# Nanobody side chains at the surface of a PemK/MazF toxin

The target is a bacterial PemK/MazF family toxin of a type II toxin-antitoxin system.

Target sequence: MRRIVRGEVWIVDLGYQGKIRPCVVISQEPEDIDRDLRTVAPFTTQPRRSRFEVPLDVPALSREKSVVDAQNLMTTTSSKFLRKVGRLSGVQLDEVCAAARAWLEL

Starting nanobody sequence: QLQLVESGGGLVQAGGSMRLSCAASGFLDDDVIGWHRQAPGKQRELVAKIDRGVTSYGDSVKGRFTISRDNTKNTVYLQMNSLKVEDTAVYYCAAFRIRGIDFKGYWGQGTQVTVSS

Predicted complex (target, then binder):
């Protein structure tokens, strides 16, 4: 159950104001000595044309608009992950991570 | 529309036990069903869930709390043992119907659990 792999899309309880969102995992798996944490980028239902938003065409995940907010990175524990709902392609994950790197100037 | 009603909360001394119940108008087999809690000034956190028969628990409650489901009564339980003052919170029953990245969440009104030292 605790295997949460980079590129997977999960429904995650983000903890604020009942906010539960689909999110893509962008961090690697922790090892035993690491903290039980994952960093995710949430999908947004209110896109605003930011250059840090990534529109994705993921028919297996949604028939509707799929936009990831790579500016709004969040880190939380594995206990907040409710259900795996899919996985991005390598190209899609690269786009999300590129936006996140640009936001953080890394 | 799924309706959820919690019961069983109240005051309990540290070290004690309490059982919460959540009565539903009807769960689907693939609903993610669980208990969440929110203490004053803290973020809401997942306590326990059942996802297609597989249970999981938050780290702070592992070994002390048990979630279970009675399909014949459309009821989900949270057995809470070895209660600590830190377990004081409003406990919410929740169910999520998930299709891809679309979901519909249903929440109960919450029941107060207060653990006194």
């Amino acid at each position: 159950m605790r295997r949460i792999v980079r590129g997977e899309v999960w429904i995650v309880d983000l903890g604020y104001q009942g906010k539960i969102r689909p999110c893509v995992v962008i961090s690697q798996e922790p090892e035993d000595i690491d903290r039980d944490l994952r960093t995710v980028a949430p999908f947004t239902t209110q896109p605003r044309r930011s250059r840090f938003e990534v529109p994705l065409d993921v028919p297996a995940l949604s028939r509707e608009k799929s936009v990831v907010d790579a500016q709004n990175l969040m880190t939380t524990t594995s206990s907040k992950f409710l259900r795996k709902v899919g996985r991005l392609s390598g190209v899609q994950l690269d786009e999300v991570c590129a936006a996140a790197r640009a936001w953080l100037e890394l | 529309q799924l309706q959820l009603v919690e019961s069983g909360g109240g005051l309990v001394q540290a070290g004690g036990s309490m059982r919460l119940s959540c009565a539903a108008s009807g769960f689907l087999d693939d609903d993610v069903i669980g208990w969440h809690r929110q203490a004053p000034g803290k973020q809401r956190e997942l306590v326990a869930k059942i996802d297609r028969g597989v249970t999981s628990y938050g780290d702070s409650v592992k070994g002390r709390f048990t979630i279970s489901r009675d399909n014949t009564k459309n009821t989900v339980y949270l057995q809470m043992n070895s209660l600590k003052v830190e377990d004081t919170a409003v406990y919410y029953c929740a169910a999520f119907r998930i299709r891809g990245i679309d979901f519909k969440g249903y929440w109960g009104q919450g029941t107060q659990v207060t653990v006194s030292s």

All structures and binding effects described here are model predictions, not experimental measurements.

## The CDR3 loop

What happens when the nanobody, numbered sequentially along its chain, has both Phe96 and Phe103 mutated to Ile?

The calculation strongly favors the pair, which becomes the baseline. Ile96 keeps the old ring's contacts with target Ile20 and Leu82, while position 103 adds target Ile11 and Pro22 to its contact with Ile20. The pose shifts, bringing new hydrogen bonds to target Arg21, Ser79 and Lys80. Branched side chains may fit this hydrophobic patch better than rings, though this step cannot divide the credit.

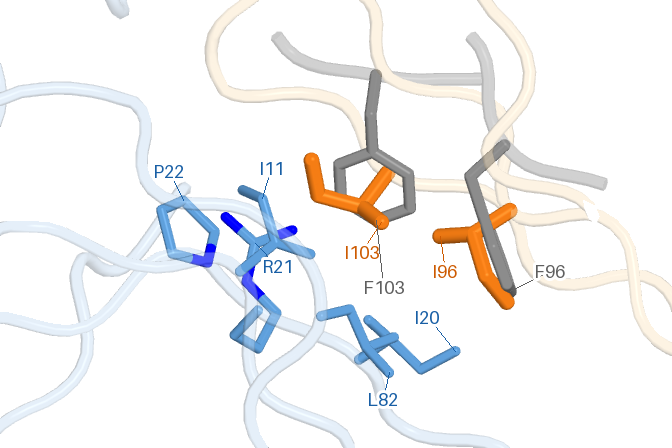
Phe96 to Ile and Phe103 to Ile, with old side chains gray, new ones orange, and target Ile11, Ile20, Pro22 and Leu82 blue. Dashes in these pictures mark polar contacts in a single prediction; the description keeps to bonds found in a majority of the models.

How does mutating binder Gly105 to Ala affect the design?

It ranks better and is carried forward. Glycine only grazes target Ile20, whereas alanine rests against it, so the added methyl group probably extends the hydrophobic contact.

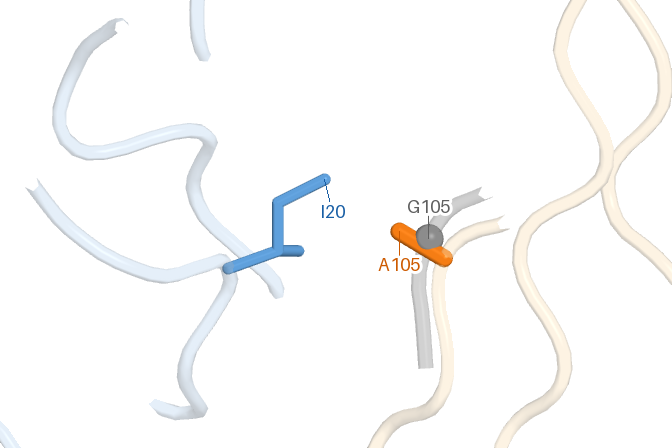
Gly105 to Ala beside target Ile20.

## CDR1, CDR2 and the flanks of CDR3

What follows from mutating Val32 to Glu in CDR1?

By the model, the variant is far less likely to bind. Valine lies against target Arg83, but with glutamate the nanobody cannot be placed reliably. An opposite charge nearby is evidently no guarantee of a fit.

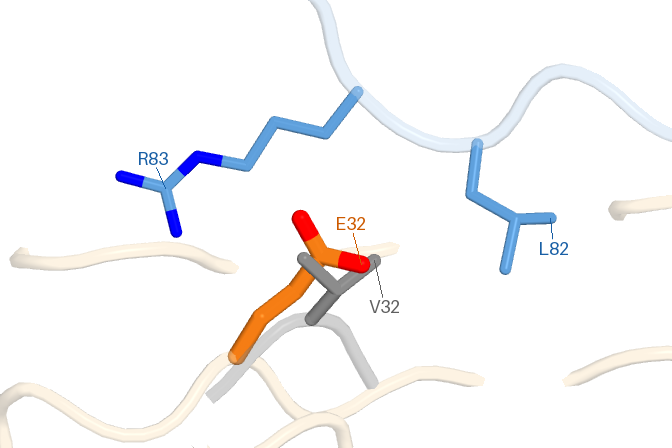
Val32 to Glu near target Leu82 and Arg83.

In CDR2, how does Asp51 to Tyr fare?

It ranks far worse. The salt bridge to target Arg83 gives way to a tyrosine contact with target Leu82, and the nanobody adopts a different pose. Both the lost charge and the added bulk may contribute.

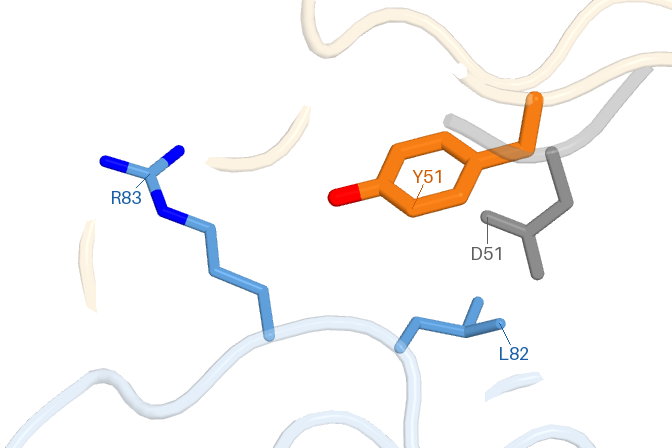
Asp51 to Tyr near target Leu82 and Arg83, with the old binder laid onto the new pose.

What if the binder combines Val32 to Glu with Gly100 to Asp?

The combination is strongly disfavored by the calculation. In the baseline, Val32 meets target Arg83 and Gly100 brushes target Ala60 and Leu61; the variant has no dependable pose. Glu32 is already damaging alone, so this says little about Asp100.

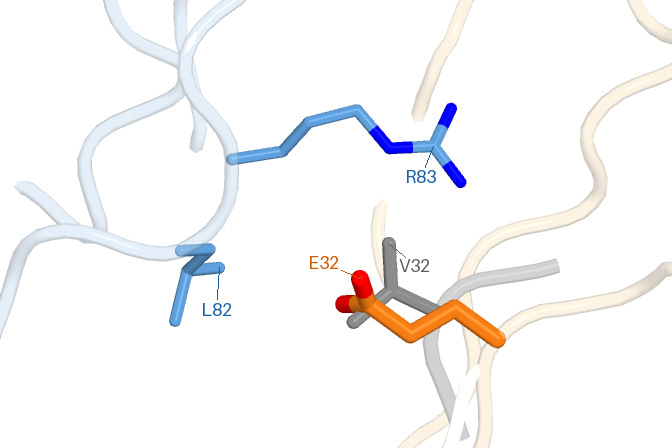
Val32 to Glu near target Leu82 and Arg83, with the variant laid onto the earlier pose.

How does the nanobody respond to Asp51 to Glu together with Ala105 to Ile?

It ranks far below the baseline. Asp51 pairs with target Arg83 and Ala105 touches target Ile20, but enlarging both leaves the binding geometry uncertain. Either mutation could be responsible.

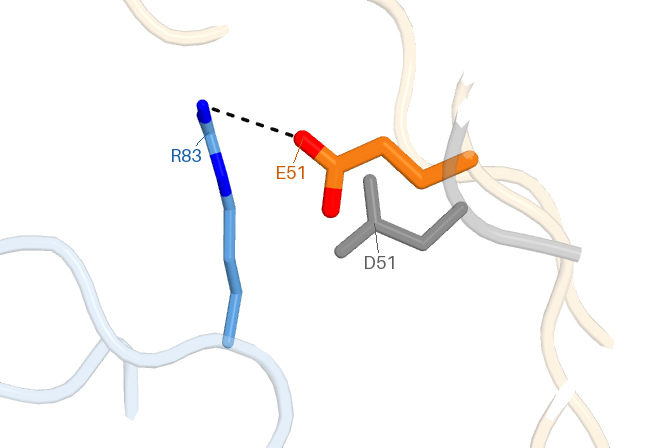
Asp51 to Glu beside target Arg83.

What does Val32 to Asp do in CDR1?

Binding becomes far less likely, by the model. Aspartate does form a salt bridge with target Arg83, but binder Asp30 loses its backbone hydrogen bond to that arginine, and binder Arg52 no longer lies against it. Binder Ile96 also leaves target Ile20. The new charge pair seems to cost more than it returns.

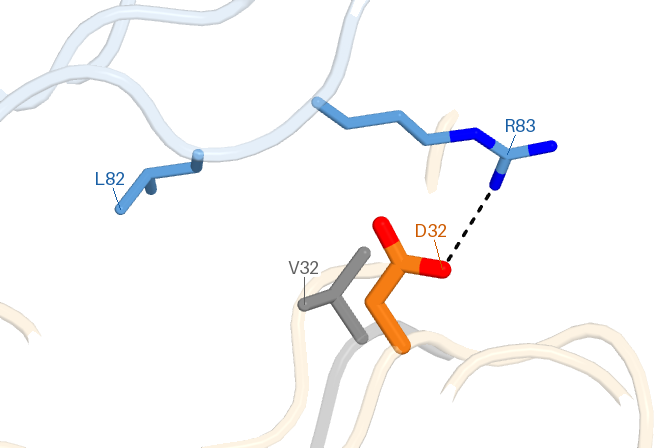
Val32 to Asp with target Leu82 and Arg83.

Where does Ala105 to Met, in CDR3, leave the design?

It ranks far worse. Alanine fits against target Ile20, while methionine yields no trustworthy placement. Taken with the glycine and isoleucine variants, this suggests room for a methyl group and little more.

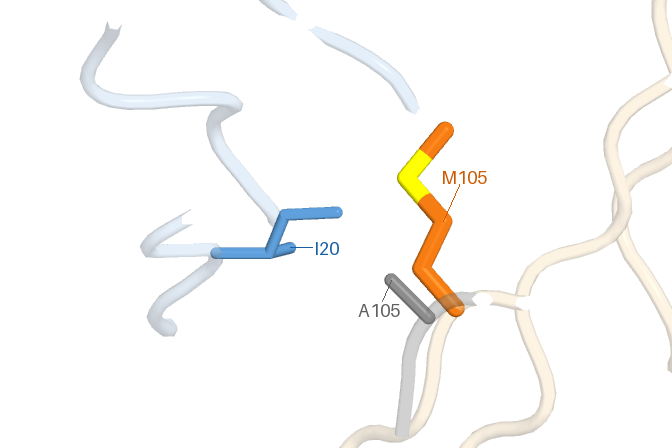
Ala105 to Met beside target Ile20.

What is the effect of Lys49 to Thr in CDR2?

The calculation disfavors it. Lysine donates a hydrogen bond to the backbone of target Leu82, a residue the shorter threonine hardly reaches. The pose shifts, and the framework loses backbone hydrogen bonds to target Ser79 and Lys80. New contacts from binder Ile101 to target Pro22 and Ser62 apparently do not compensate.

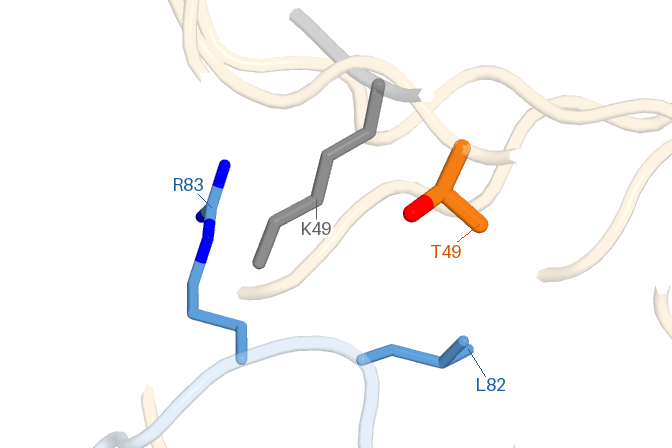
Lys49 to Thr near target Leu82 and Arg83.

## The middle of CDR3 and positions around it

What comes of pairing Ile101 to Ser with Ile103 to Phe in the binder?

This step ranks far worse. Ile101 contacts target Phe43, Thr45 and Leu61, and Ile103 covers target Ile11, Ile20 and Pro22. With both replaced, the model finds no convincing pose. Lost hydrophobic surface and an awkward ring are both plausible causes.

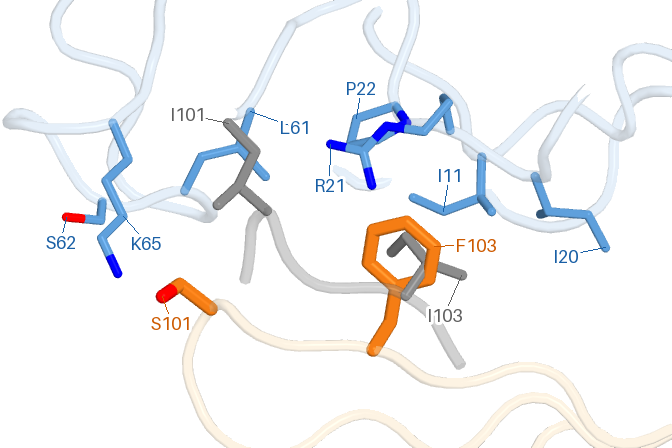
Ile101 to Ser and Ile103 to Phe, laid onto the earlier pose near target Ile11, Ile20, Pro22 and Leu61.

How does the model treat binder Gly100 to Val?

It judges the variant far less likely to bind. Glycine only skims target Ala60 and Leu61, yet valine leaves the pose unresolved. Such light contacts do not explain the result; the loop may need glycine's small size or backbone freedom.

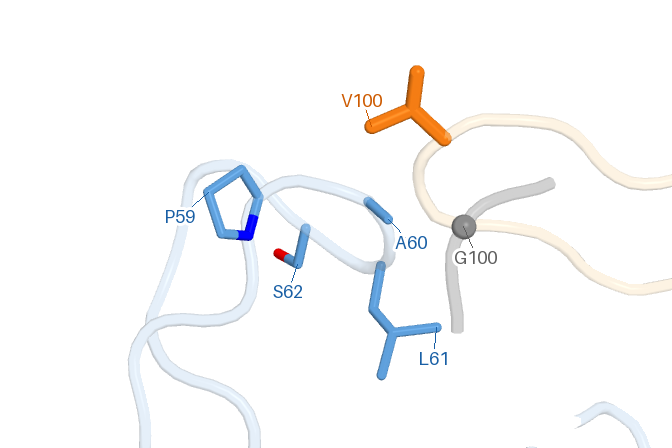
Gly100 to Val beside target Pro59, Ala60, Leu61 and Ser62.

And what of binder Ile101 to Tyr?

The calculation strongly disfavors it. Tyrosine keeps contact with target Leu61 but gives up target Phe43 and Thr45, along with the backbone hydrogen bond to target Arg21. A rigid ring with a polar tip probably cannot settle where isoleucine does.

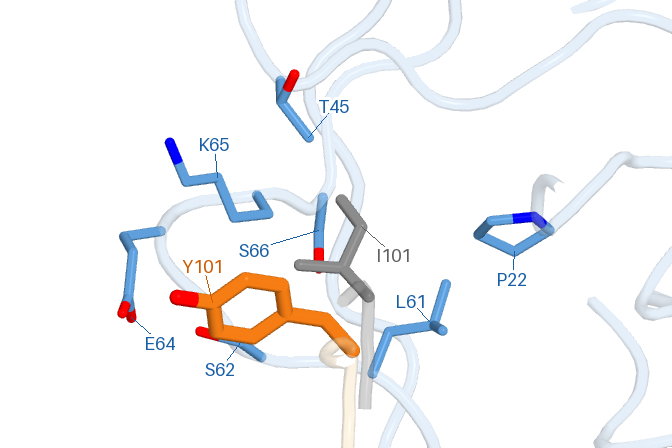
Ile101 to Tyr among target Pro22, Thr45, Leu61 and Ser62.

What happens when the binder carries Asp51 to Glu and Ile96 to Met?

The design ranks far worse. Glu51 preserves the salt bridge to target Arg83, and Met96 adds target Ile11 to the contacts with Ile20 and Leu82. However, binder Asp30 loses its hydrogen bond to the arginine and binder Val32 loses its contact there. Disturbing that cluster may outweigh the gains, but neither mutation is tested alone.

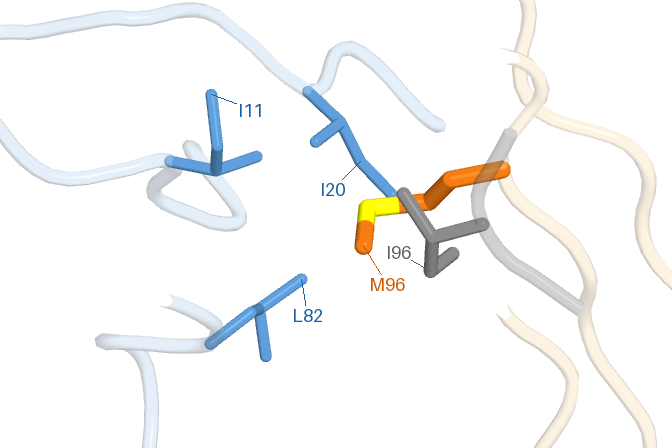
Ile96 to Met with target Ile11, Ile20 and Leu82.

How do Ile98 to Val and Ile101 to Met perform together in CDR3?

They are favored by the calculation, and both join the baseline. Val98 keeps target Ile11 but no longer touches target Arg83. Met101 retains target Phe43 and Leu61, drops Thr45, and trades the hydrogen bond to target Arg21 for a backbone-to-backbone bond with Leu61. A flexible hydrophobic chain may seat the loop better, although the gain could come from either mutation.

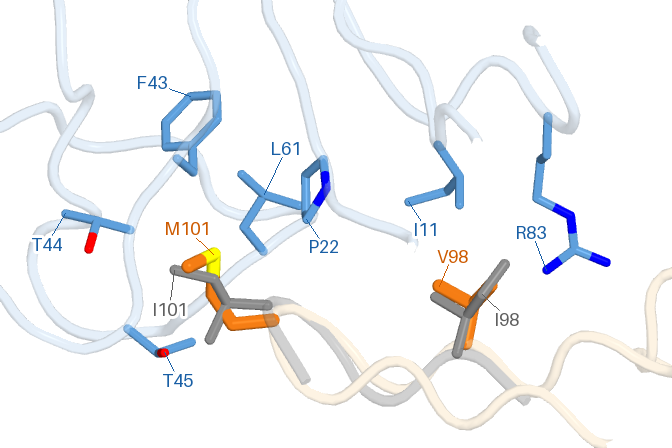
Ile98 to Val and Ile101 to Met with target Ile11, Phe43, Thr45, Leu61 and Arg83.

What does binder Ile103 to Phe do by itself?

It makes binding far less likely, by the model. The ring keeps target Ile11, Ile20 and Pro22 and even adds Arg21. But the pose shifts, and the framework loses a salt bridge to target Asp13 and hydrogen bonds to target Ser79 and Met1. This isolates the preference for Ile103 and suggests that local bulk can displace distant contacts.

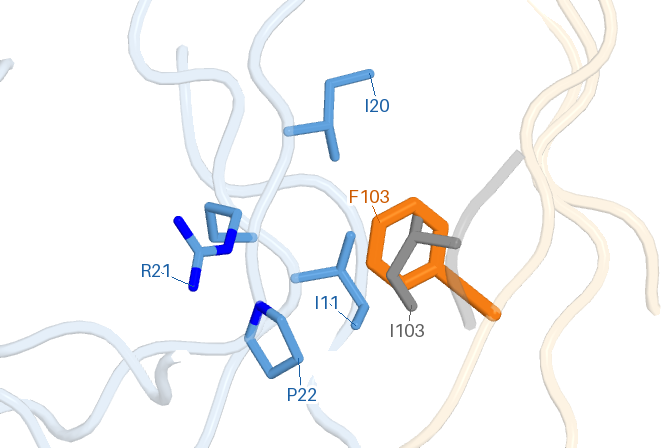
Ile103 to Phe against target Ile11, Ile20, Arg21 and Pro22.

How does the design fare with both Gly100 and Ile103 mutated to Met in CDR3?

It is strongly disfavored by the calculation. In the baseline, Gly100 lightly brushes target Pro22, Ala60 and Leu61, while Ile103 sits against target Ile11, Ile20 and Pro22. With two methionines, no reliable pose emerges. Crowding at position 100 would agree with the valine result, but the loss of Ile103 may also matter.

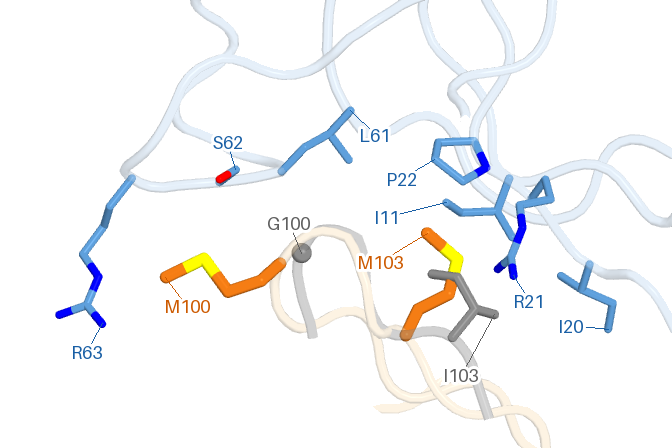
Gly100 to Met and Ile103 to Met near target Ile11, Ile20, Pro22 and Leu61.

What results from Ser56 to Asp in CDR2 alongside Met101 to Ser in CDR3?

The pair ranks worse. Position 56, previously without a steady partner, gains a salt bridge to target Arg2. Ser101 makes backbone hydrogen bonds with target Arg21 and Leu61 but lacks methionine's hydrophobic contact with Phe43 and Leu61. That loss may outweigh the polar gains, though the two effects are not separated.

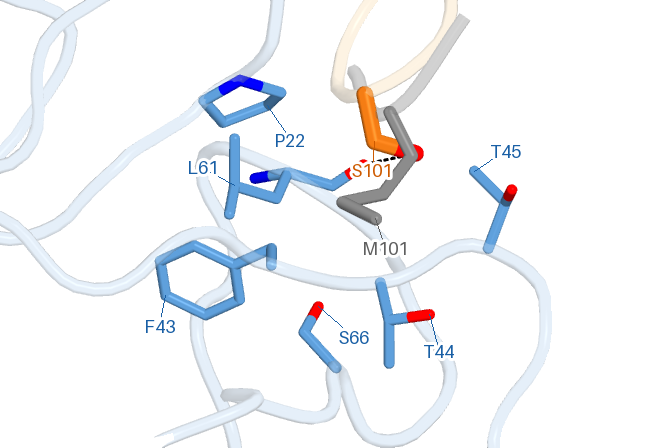
Met101 to Ser among target Pro22, Phe43, Thr45 and Leu61.

## The whole interface

The best design overall carries Phe96 to Ile, Ile98 to Val, Ile101 to Met, Phe103 to Ile and Gly105 to Ala, all in CDR3. It ranks far better than the starting nanobody, and its interface is predicted with confidence.

Final nanobody sequence: QLQLVESGGGLVQAGGSMRLSCAASGFLDDDVIGWHRQAPGKQRELVAKIDRGVTSYGDSVKGRFTISRDNTKNTVYLQMNSLKVEDTAVYYCAAIRVRGMDIKAYWGQGTQVTVSS

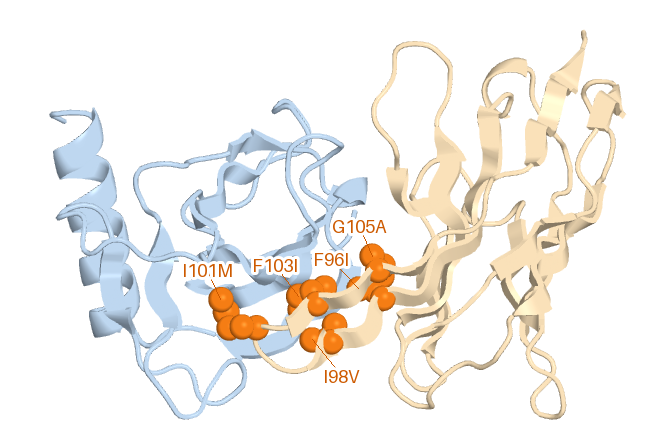
The final complex, with the target pale blue, the binder pale orange, and side chains that differ from the start as orange spheres.

Against this target, the predictions favor a CDR3 with hydrophobic, nonaromatic side chains. Binder Ile96, Val98 and Ile103 cover the patch formed by target Ile11, Ile20, Pro22 and Leu82, while binder Met101 reaches target Phe43 and Leu61. Two nearby binder positions do best when small, with glycine at 100 and alanine at 105.

Around target Arg83, the model prefers the binder's original arrangement: a backbone hydrogen bond from Asp30, nonpolar contact from Val32 and a salt bridge from the short Asp51. It also favors the long binder Lys49, which bonds to the backbone of target Leu82 and may help hold framework residues Arg44 and Leu46 against target Lys80 and Ser79.

In the binder, the calculations argue against acids at 32, tyrosine at 51 or 101, phenylalanine at 103, and larger side chains at 100 or 105. Glutamate at 51 and serine at 101 also appear only in disfavored variants, though always beside a second mutation. An added salt bridge does not improve the ranking here when it comes with the loss of existing nonpolar contacts.